User: The target is a DUF4911 domain-containing protein from an unclassified Hydrogenobaculum: MRKSDLKVVIKLSKEGELLILDAIITGAPNRLGLTRTRPYDKKTLEILTTDFQINDLMEFVETLKPYFSIESVEIEQ

The starting design is an 82-residue minibinder: SRRELRRLLRLAEQSARLAISVQRRFAAGERLSVAQLRREQGQVLRRAEAASRDDDLNSFFRGIARGYQNVIDAVKARNAAA

Backbone model:
């Protein structure tokens, strides 16, 4: 299986959520594997992942939407 | 039980909203008590223990507790820079 680098970009509509969001994603269950996050600004979180793990990650992010002001979730390569 | 799962889901929502409120107060420049934040973090960790049979809920509570630690670290850093 060939490893592929993918970037998921989460944009929030409100400030003051990113430290908590980052912590939850960084501490996510082992099924998401090793994920690396980069808060680019007060409302944008980048998550480095692989095509191997991307579906599980997107599913997990869906479960966070009730708690966070997630405006968009985009996949970049 | 199904009743216990519903209770834990309500507590998960509560814990998440409180942690977000804490970060917003920090970002607004409010002075926060590290001792109070540690007490709130402890409550979240006890909720994680109560959810130990559900990996997703356990990880969610532990993630919130990690979020409290991030805020605690940020509060300490701001206090040291003042």
């Amino acid at each position: 299986m060939r490893k592929s680098d993918l970037k998921v970009v989460i944009k929030l509509s409100k400030e003051g959520e990113l430290l908590i969001l980052d912590a939850i994603i960084t501490g996510a269950p082992n099924r998401l594997g090793l994920t690396r996050t980069r808060p680019y600004d007060k409302k944008t979180l980048e998550i480095l992942t692989t095509d191997f793990q991307i579906n599980d990650l997107m599913e997990f992010v869906e479960t966070l939407k009730p708690y966070f002001s997630i405006e968009s979730v985009e996949i970049e390569q | 039980s199904r009743r216990e799962l519903r209770r834990l889901l309500r507590l998960a929502e509560q814990s998440a909203r409180l942690a977000i409120s804490v970060q917003r107060r920090f970002a607004a420049g409010e002075r926060l008590s590290v001792a109070q934040l540690r007490r709130e973090q402890g409550q979240v960790l006890r909720r994680a223990e109560a959810a130990s049979r559900d990996d997703d809920l356990n990880s969610f509570f532990r993630g919130i507790a990690r979020g409290y630690q991030n805020v605690i670290d940020a509060v300490k850093a701001r206090n040291a820079a003042a």

How does it sit on the target?

Reply: Nothing here is measured in a lab; structures and effects alike are computed predictions. On binder helix 1, E13, A16, A19 and I20 cover a patch formed by target I20, Y67 and F68, while Q23 and R24 meet the region around target E17. On binder helix 3, F60, I64 and R66 lie along target A23 and I24, S59 touches target P29, and D56 forms a salt bridge with target R31.

User: Binder R66 rests on target A23. How does R to G at position 66 alter the interaction?

Reply: The predicted interaction is enhanced, and this mutant becomes the baseline. G66 hardly reaches A23, but binder N70 now meets target L19. Removing the long side chain may let helix 3 settle closer.

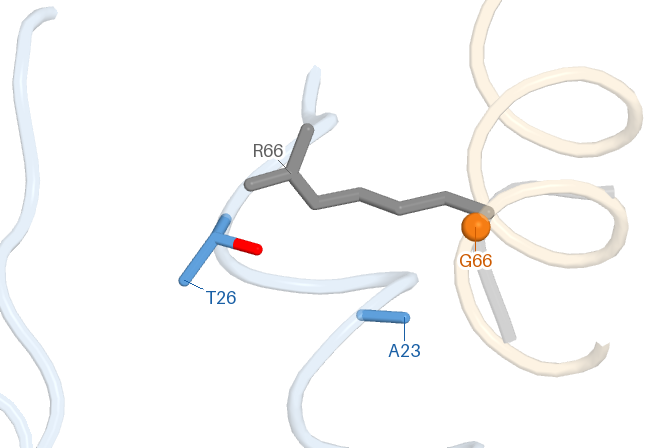
R to G at position 66, with the old side chain in gray, the new residue in orange, and target A23 and T26 in blue. Only one of the repeated predictions is pictured each time, with dashes for its possible hydrogen bonds; only those that persist from model to model count as bonds in the text.

User: Binder E13 touches target Y67, and binder S59 touches target P29. What's the verdict on E to K at position 13 with S to R at position 59?

Reply: Unfavorable: weaker predicted binding. K13 only grazes Y67, and R59 lies against target A28 and F60. Other contacts shift, with binder I20 leaving target I20 and Y67. Either mutation could be disturbing the fit.

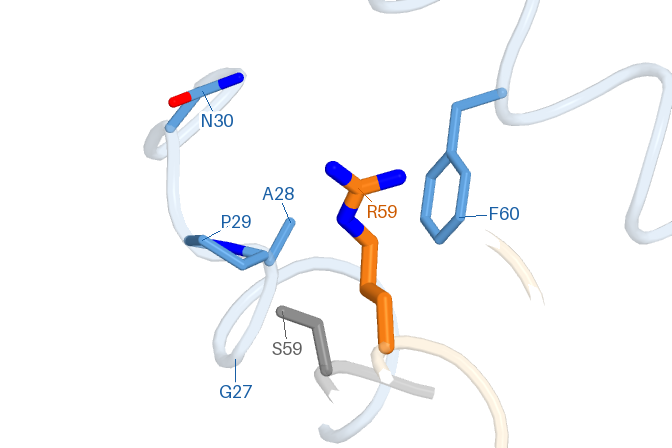
S to R at position 59, with target A28, P29 and F60.

User: Binder Q23 lies against target G16, E17, L19 and I20, hydrogen bonding to the backbone of L18 through I20. Does Q to I at position 23 hurt binding?

Reply: Yes, predicted binding suffers badly, and the binder cannot be placed reliably. Isoleucine cannot make those side-chain bonds, but the trouble may instead be its branched bulk so near the target backbone.

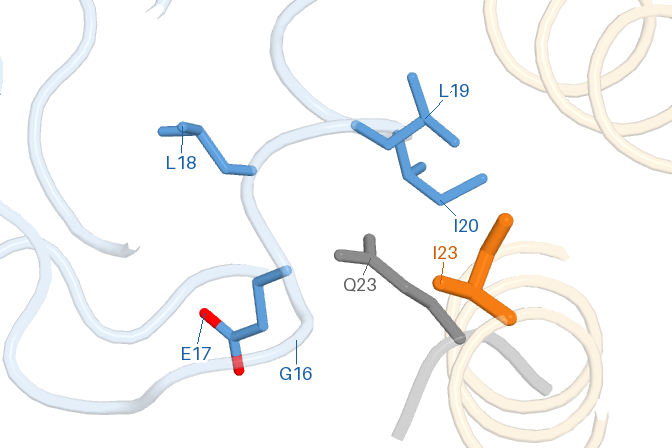
Q to I at position 23, with target G16 through I20.

User: Binder A19 sits against target I20. Say whether A to T at position 19 raises binding.

Reply: It doesn't; predicted binding falls sharply, and no dependable arrangement emerges. Threonine's branch and hydroxyl probably suit this close, nonpolar contact poorly.

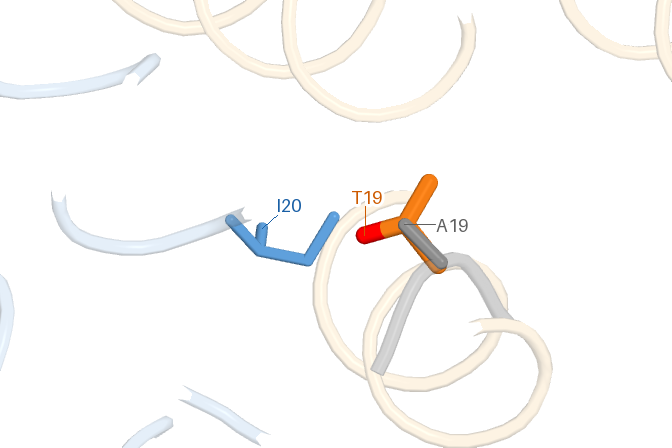
A to T at position 19, with target I20.

User: Binder N70 touches target L19 and hydrogen bonds to its backbone. Would you expect N to L at position 70 to loosen the hold?

Reply: Yes, the modelled hold loosens. L70 still touches L19, and binder S59 picks up target A28, but the hydrogen bond is gone. Nonpolar contact apparently cannot replace it.

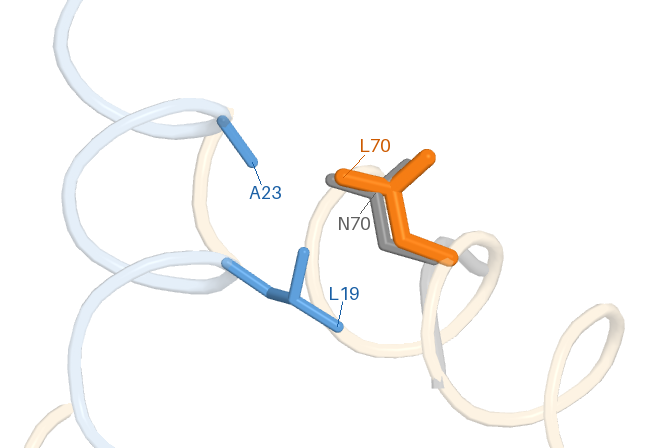
N to L at position 70, with target L19 and A23.

User: Binder A16 touches target Y67. How does A to L at position 16 alter the interaction?

Reply: The predicted interaction is greatly enhanced, making this the baseline. L16 reaches target I24 and F68 as well as Y67, and binder F60 gains contact with target F60. Leucine likely fills hydrophobic space that alanine leaves empty.

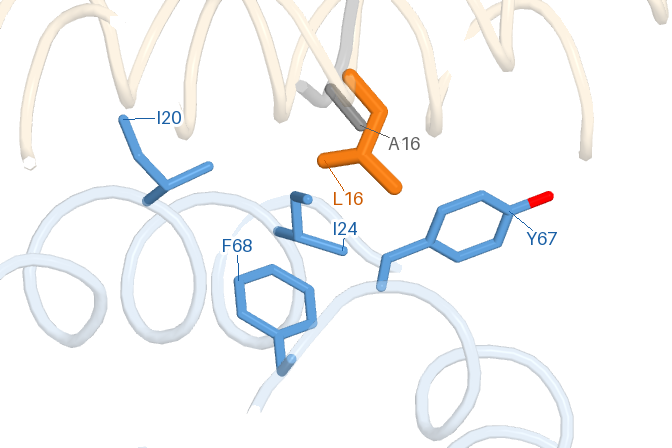
A to L at position 16, with target I20, I24, Y67 and F68.

User: Binder R24, near the like-charged target K14, has a salt bridge to target E17 and a backbone hydrogen bond to target G16. Binder A74 grazes target L19. What's the verdict on R to H at position 24 with A to I at position 74?

Reply: Unfavorable: computed binding is weaker. H24 touches G16 and E17, with a hydrogen bond to E17 replacing the salt bridge. I74 meets L19, while binder L16 loses target F68. Losing the charge pair is a plausible cause, though this mutant cannot separate the mutations.

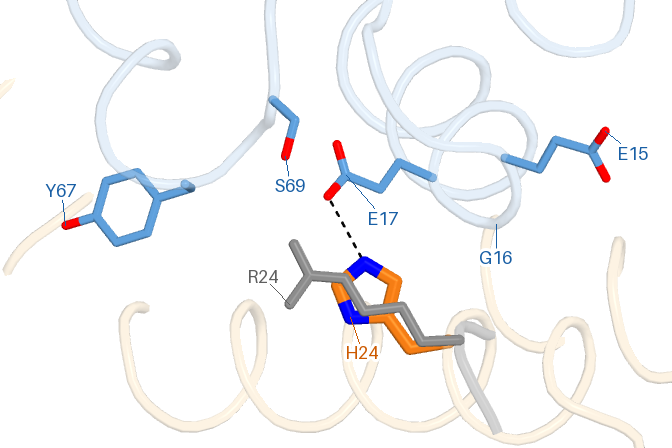
R to H at position 24, with target E15, G16 and E17.

User: Binder E13 rests on target Y67, and binder N70 bonds to target L19's backbone. Does E to F at position 13 with N to I at position 70 hurt binding?

Reply: Yes, severely in the prediction, which yields no trustworthy complex. Isoleucine forfeits asparagine's hydrogen bond and phenylalanine may crowd Y67, but their shares are unknown.

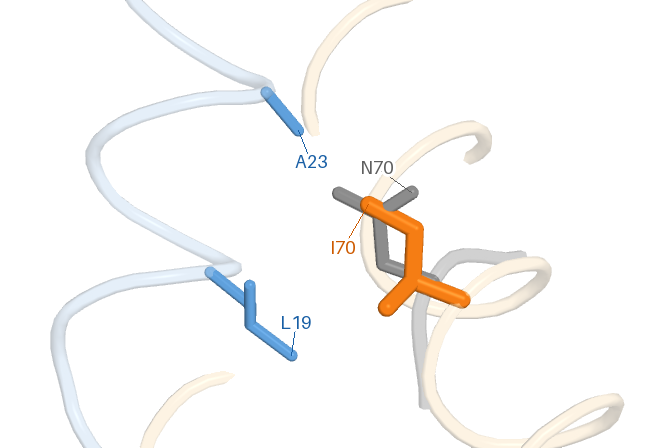
N to I at position 70, with target L19 and A23.

User: Binder F60 nestles against target I24, F60 and L64. Say whether F to M at position 60 raises binding.

Reply: It doesn't; predicted binding is about flat, so the baseline keeps phenylalanine. M60 retains target I24 and F60 but not L64. A flexible hydrophobic side chain seems an adequate substitute for the ring.

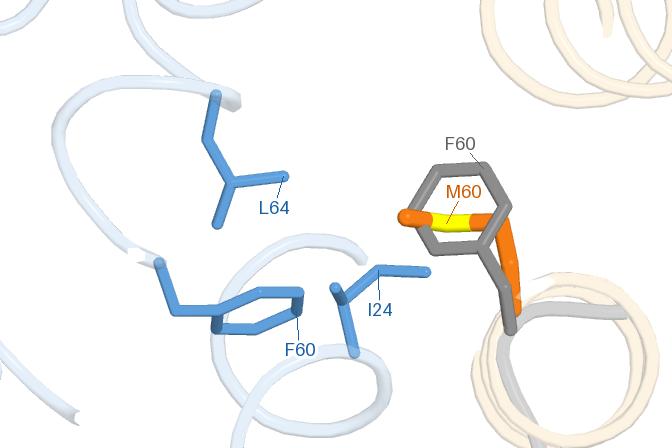
F to M at position 60, with target I24, F60 and L64.

User: Binder R24 pairs with target E17. Would you expect R to Y at position 24, alone, to loosen the hold?

Reply: Yes, it is predicted to loosen. Like histidine, Y24 touches target G16 and E17 and hydrogen bonds to E17. Together, these mutants suggest that positive charge matters here, despite target K14 nearby.

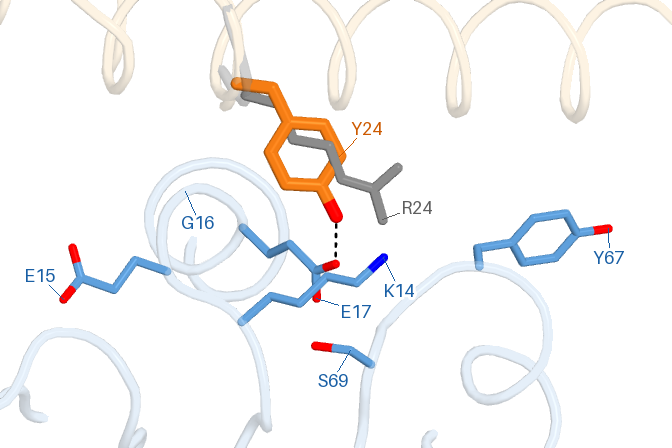
R to Y at position 24, with target K14, G16 and E17.

User: Binder R17 leans on target Y67, and binder A27 just brushes target G16. What's the verdict on R to V at position 17 with A to L at position 27?

Reply: Unfavorable: weaker modelled binding. V17 has no consistent partner, while L27 reaches target E15. Binder I20 loses Y67, binder R24 loses its bond to G16, and the two chains' F60 residues part. Valine may be too short, or leucine may displace the helix.

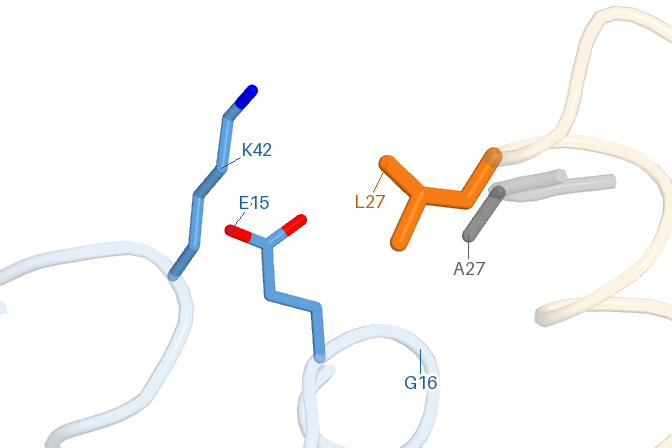
A to L at position 27, with target E15, G16 and K42.

User: Binder R17 touches target Y67, and binder Q23 bonds to the backbone of target L18 through I20. Does R to I at position 17 with Q to G at position 23 hurt binding?

Reply: No, it helps predicted binding, and both mutations join the baseline. I17 keeps Y67, while G23 only skims target E15 and G16. Binder L5 gains target E59, F60 and T63, though binder L16 loses target I24 and binder R24 loses its bond to G16. Glutamine's bonds are thus dispensable in this combination. Glycine may let helix 1 reseat where isoleucine at 23 would crowd it, but neither mutation can be credited alone.

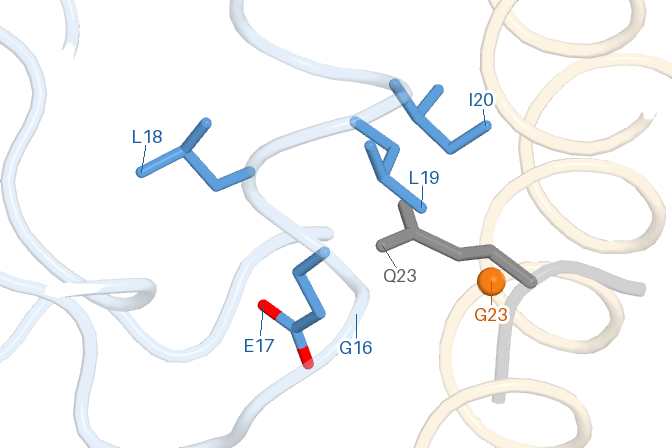
Q to G at position 23, with target G16 through I20.

User: Binder D56 now rests on target P29. Say whether D to I at position 56 raises binding.

Reply: It doesn't; computed binding stays about level, and the baseline stands. I56 still touches P29. Binder R2 and R6 gain target E62 and T63 respectively, while binder F60 loses target I24. The proline contact seems not to need a charge.

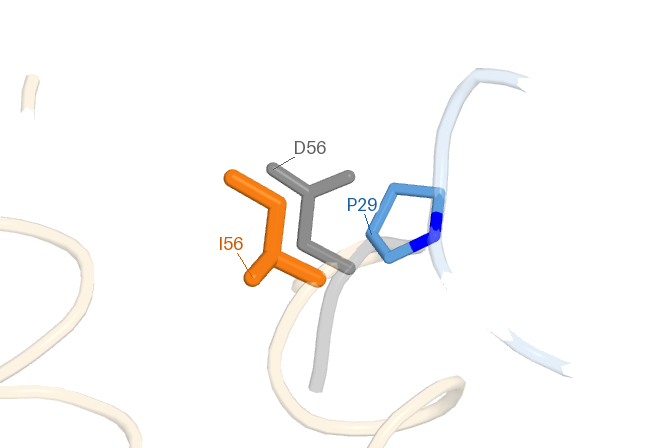
D to I at position 56, with target P29.

User: Binder N70 still bonds to target L19's backbone. Would you expect N to E at position 70 to loosen the hold?

Reply: Yes, the predicted hold loosens. E70 touches L19 without the hydrogen bond, and binder V71 loses L19. Asparagine probably acts as a donor, which neither charged glutamate nor leucine can do with its side chain.

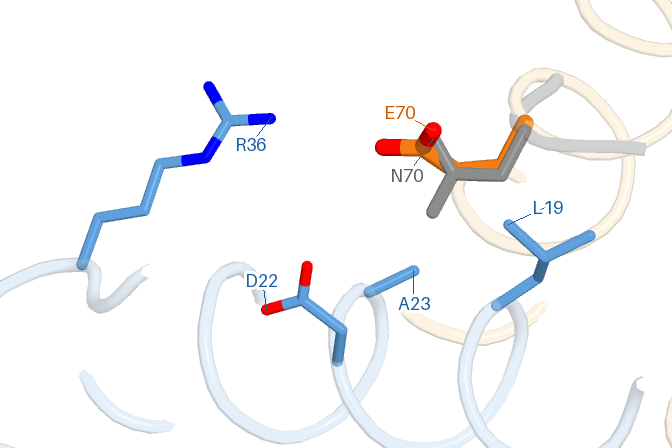
N to E at position 70, with target L19, D22, A23 and R36.

User: Binder L5 lies against target E59, F60 and T63. How does L to F at position 5 alter the interaction?

Reply: It leaves the predicted interaction essentially unaltered, so leucine stays. F5 keeps those partners and adds target D56, while binder S59 loses target P29. The site appears to accept a ring without rewarding it.

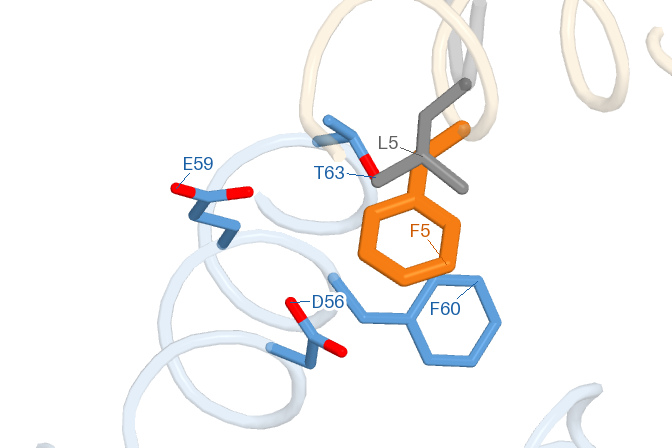
L to F at position 5, with target D56, E59, F60 and T63.

User: Binder G67 lightly brushes target L19, I20 and A23. What's the verdict on G to Q at position 67?

Reply: Unfavorable: far weaker predicted binding, with no reliable placement of the binder. Glycine probably lets the helices approach so closely that glutamine has no room.

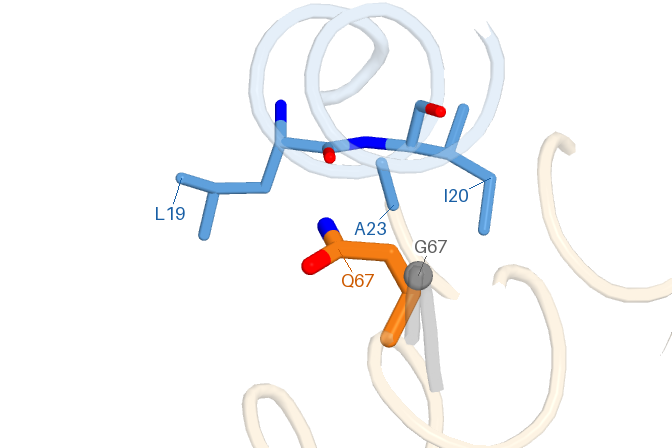
G to Q at position 67, with target L19, I20 and A23.

User: Which design comes out best?

Reply: The one combining R to G at position 66, A to L at position 16, R to I at position 17 and Q to G at position 23: SRRELRRLLRLAEQSLILAISVGRRFAAGERLSVAQLRREQGQVLRRAEAASRDDDLNSFFRGIAGGYQNVIDAVKARNAAA

Its interface is confidently modelled, and its predicted binding is far better than the starting design's.

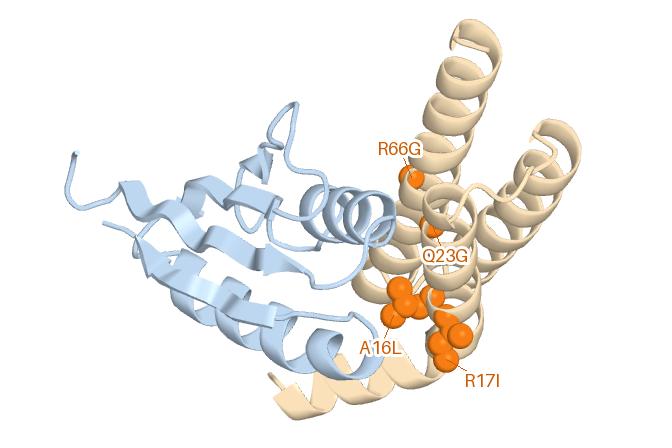
The final complex, with the target pale blue, the binder pale orange and the changed side chains as orange spheres.

User: What does this target want from a binder?

Reply: The predictions favor hydrophobic cover for target Y67 and F68. Leucine at binder position 16 is the clearest single gain, and binder L9, I17 and I20 share that patch, with E13 hydrogen bonding to Y67. Binder L5, F60 and I64 extend the nonpolar surface, where phenylalanine at 5 or methionine at 60 does about as well.

They also favor specific polar partners: arginine at binder 24 for target E17, and asparagine at binder 70 for the backbone of target L19.

Where the chains run close, they favor small binder residues: alanine at 19, glycine at 66 and 67, and glycine at 23 when paired with I17. They disfavor branched side chains at 19 or 23, added bulk at 67, and giving up the salt bridge at 24 or the hydrogen bond at 70.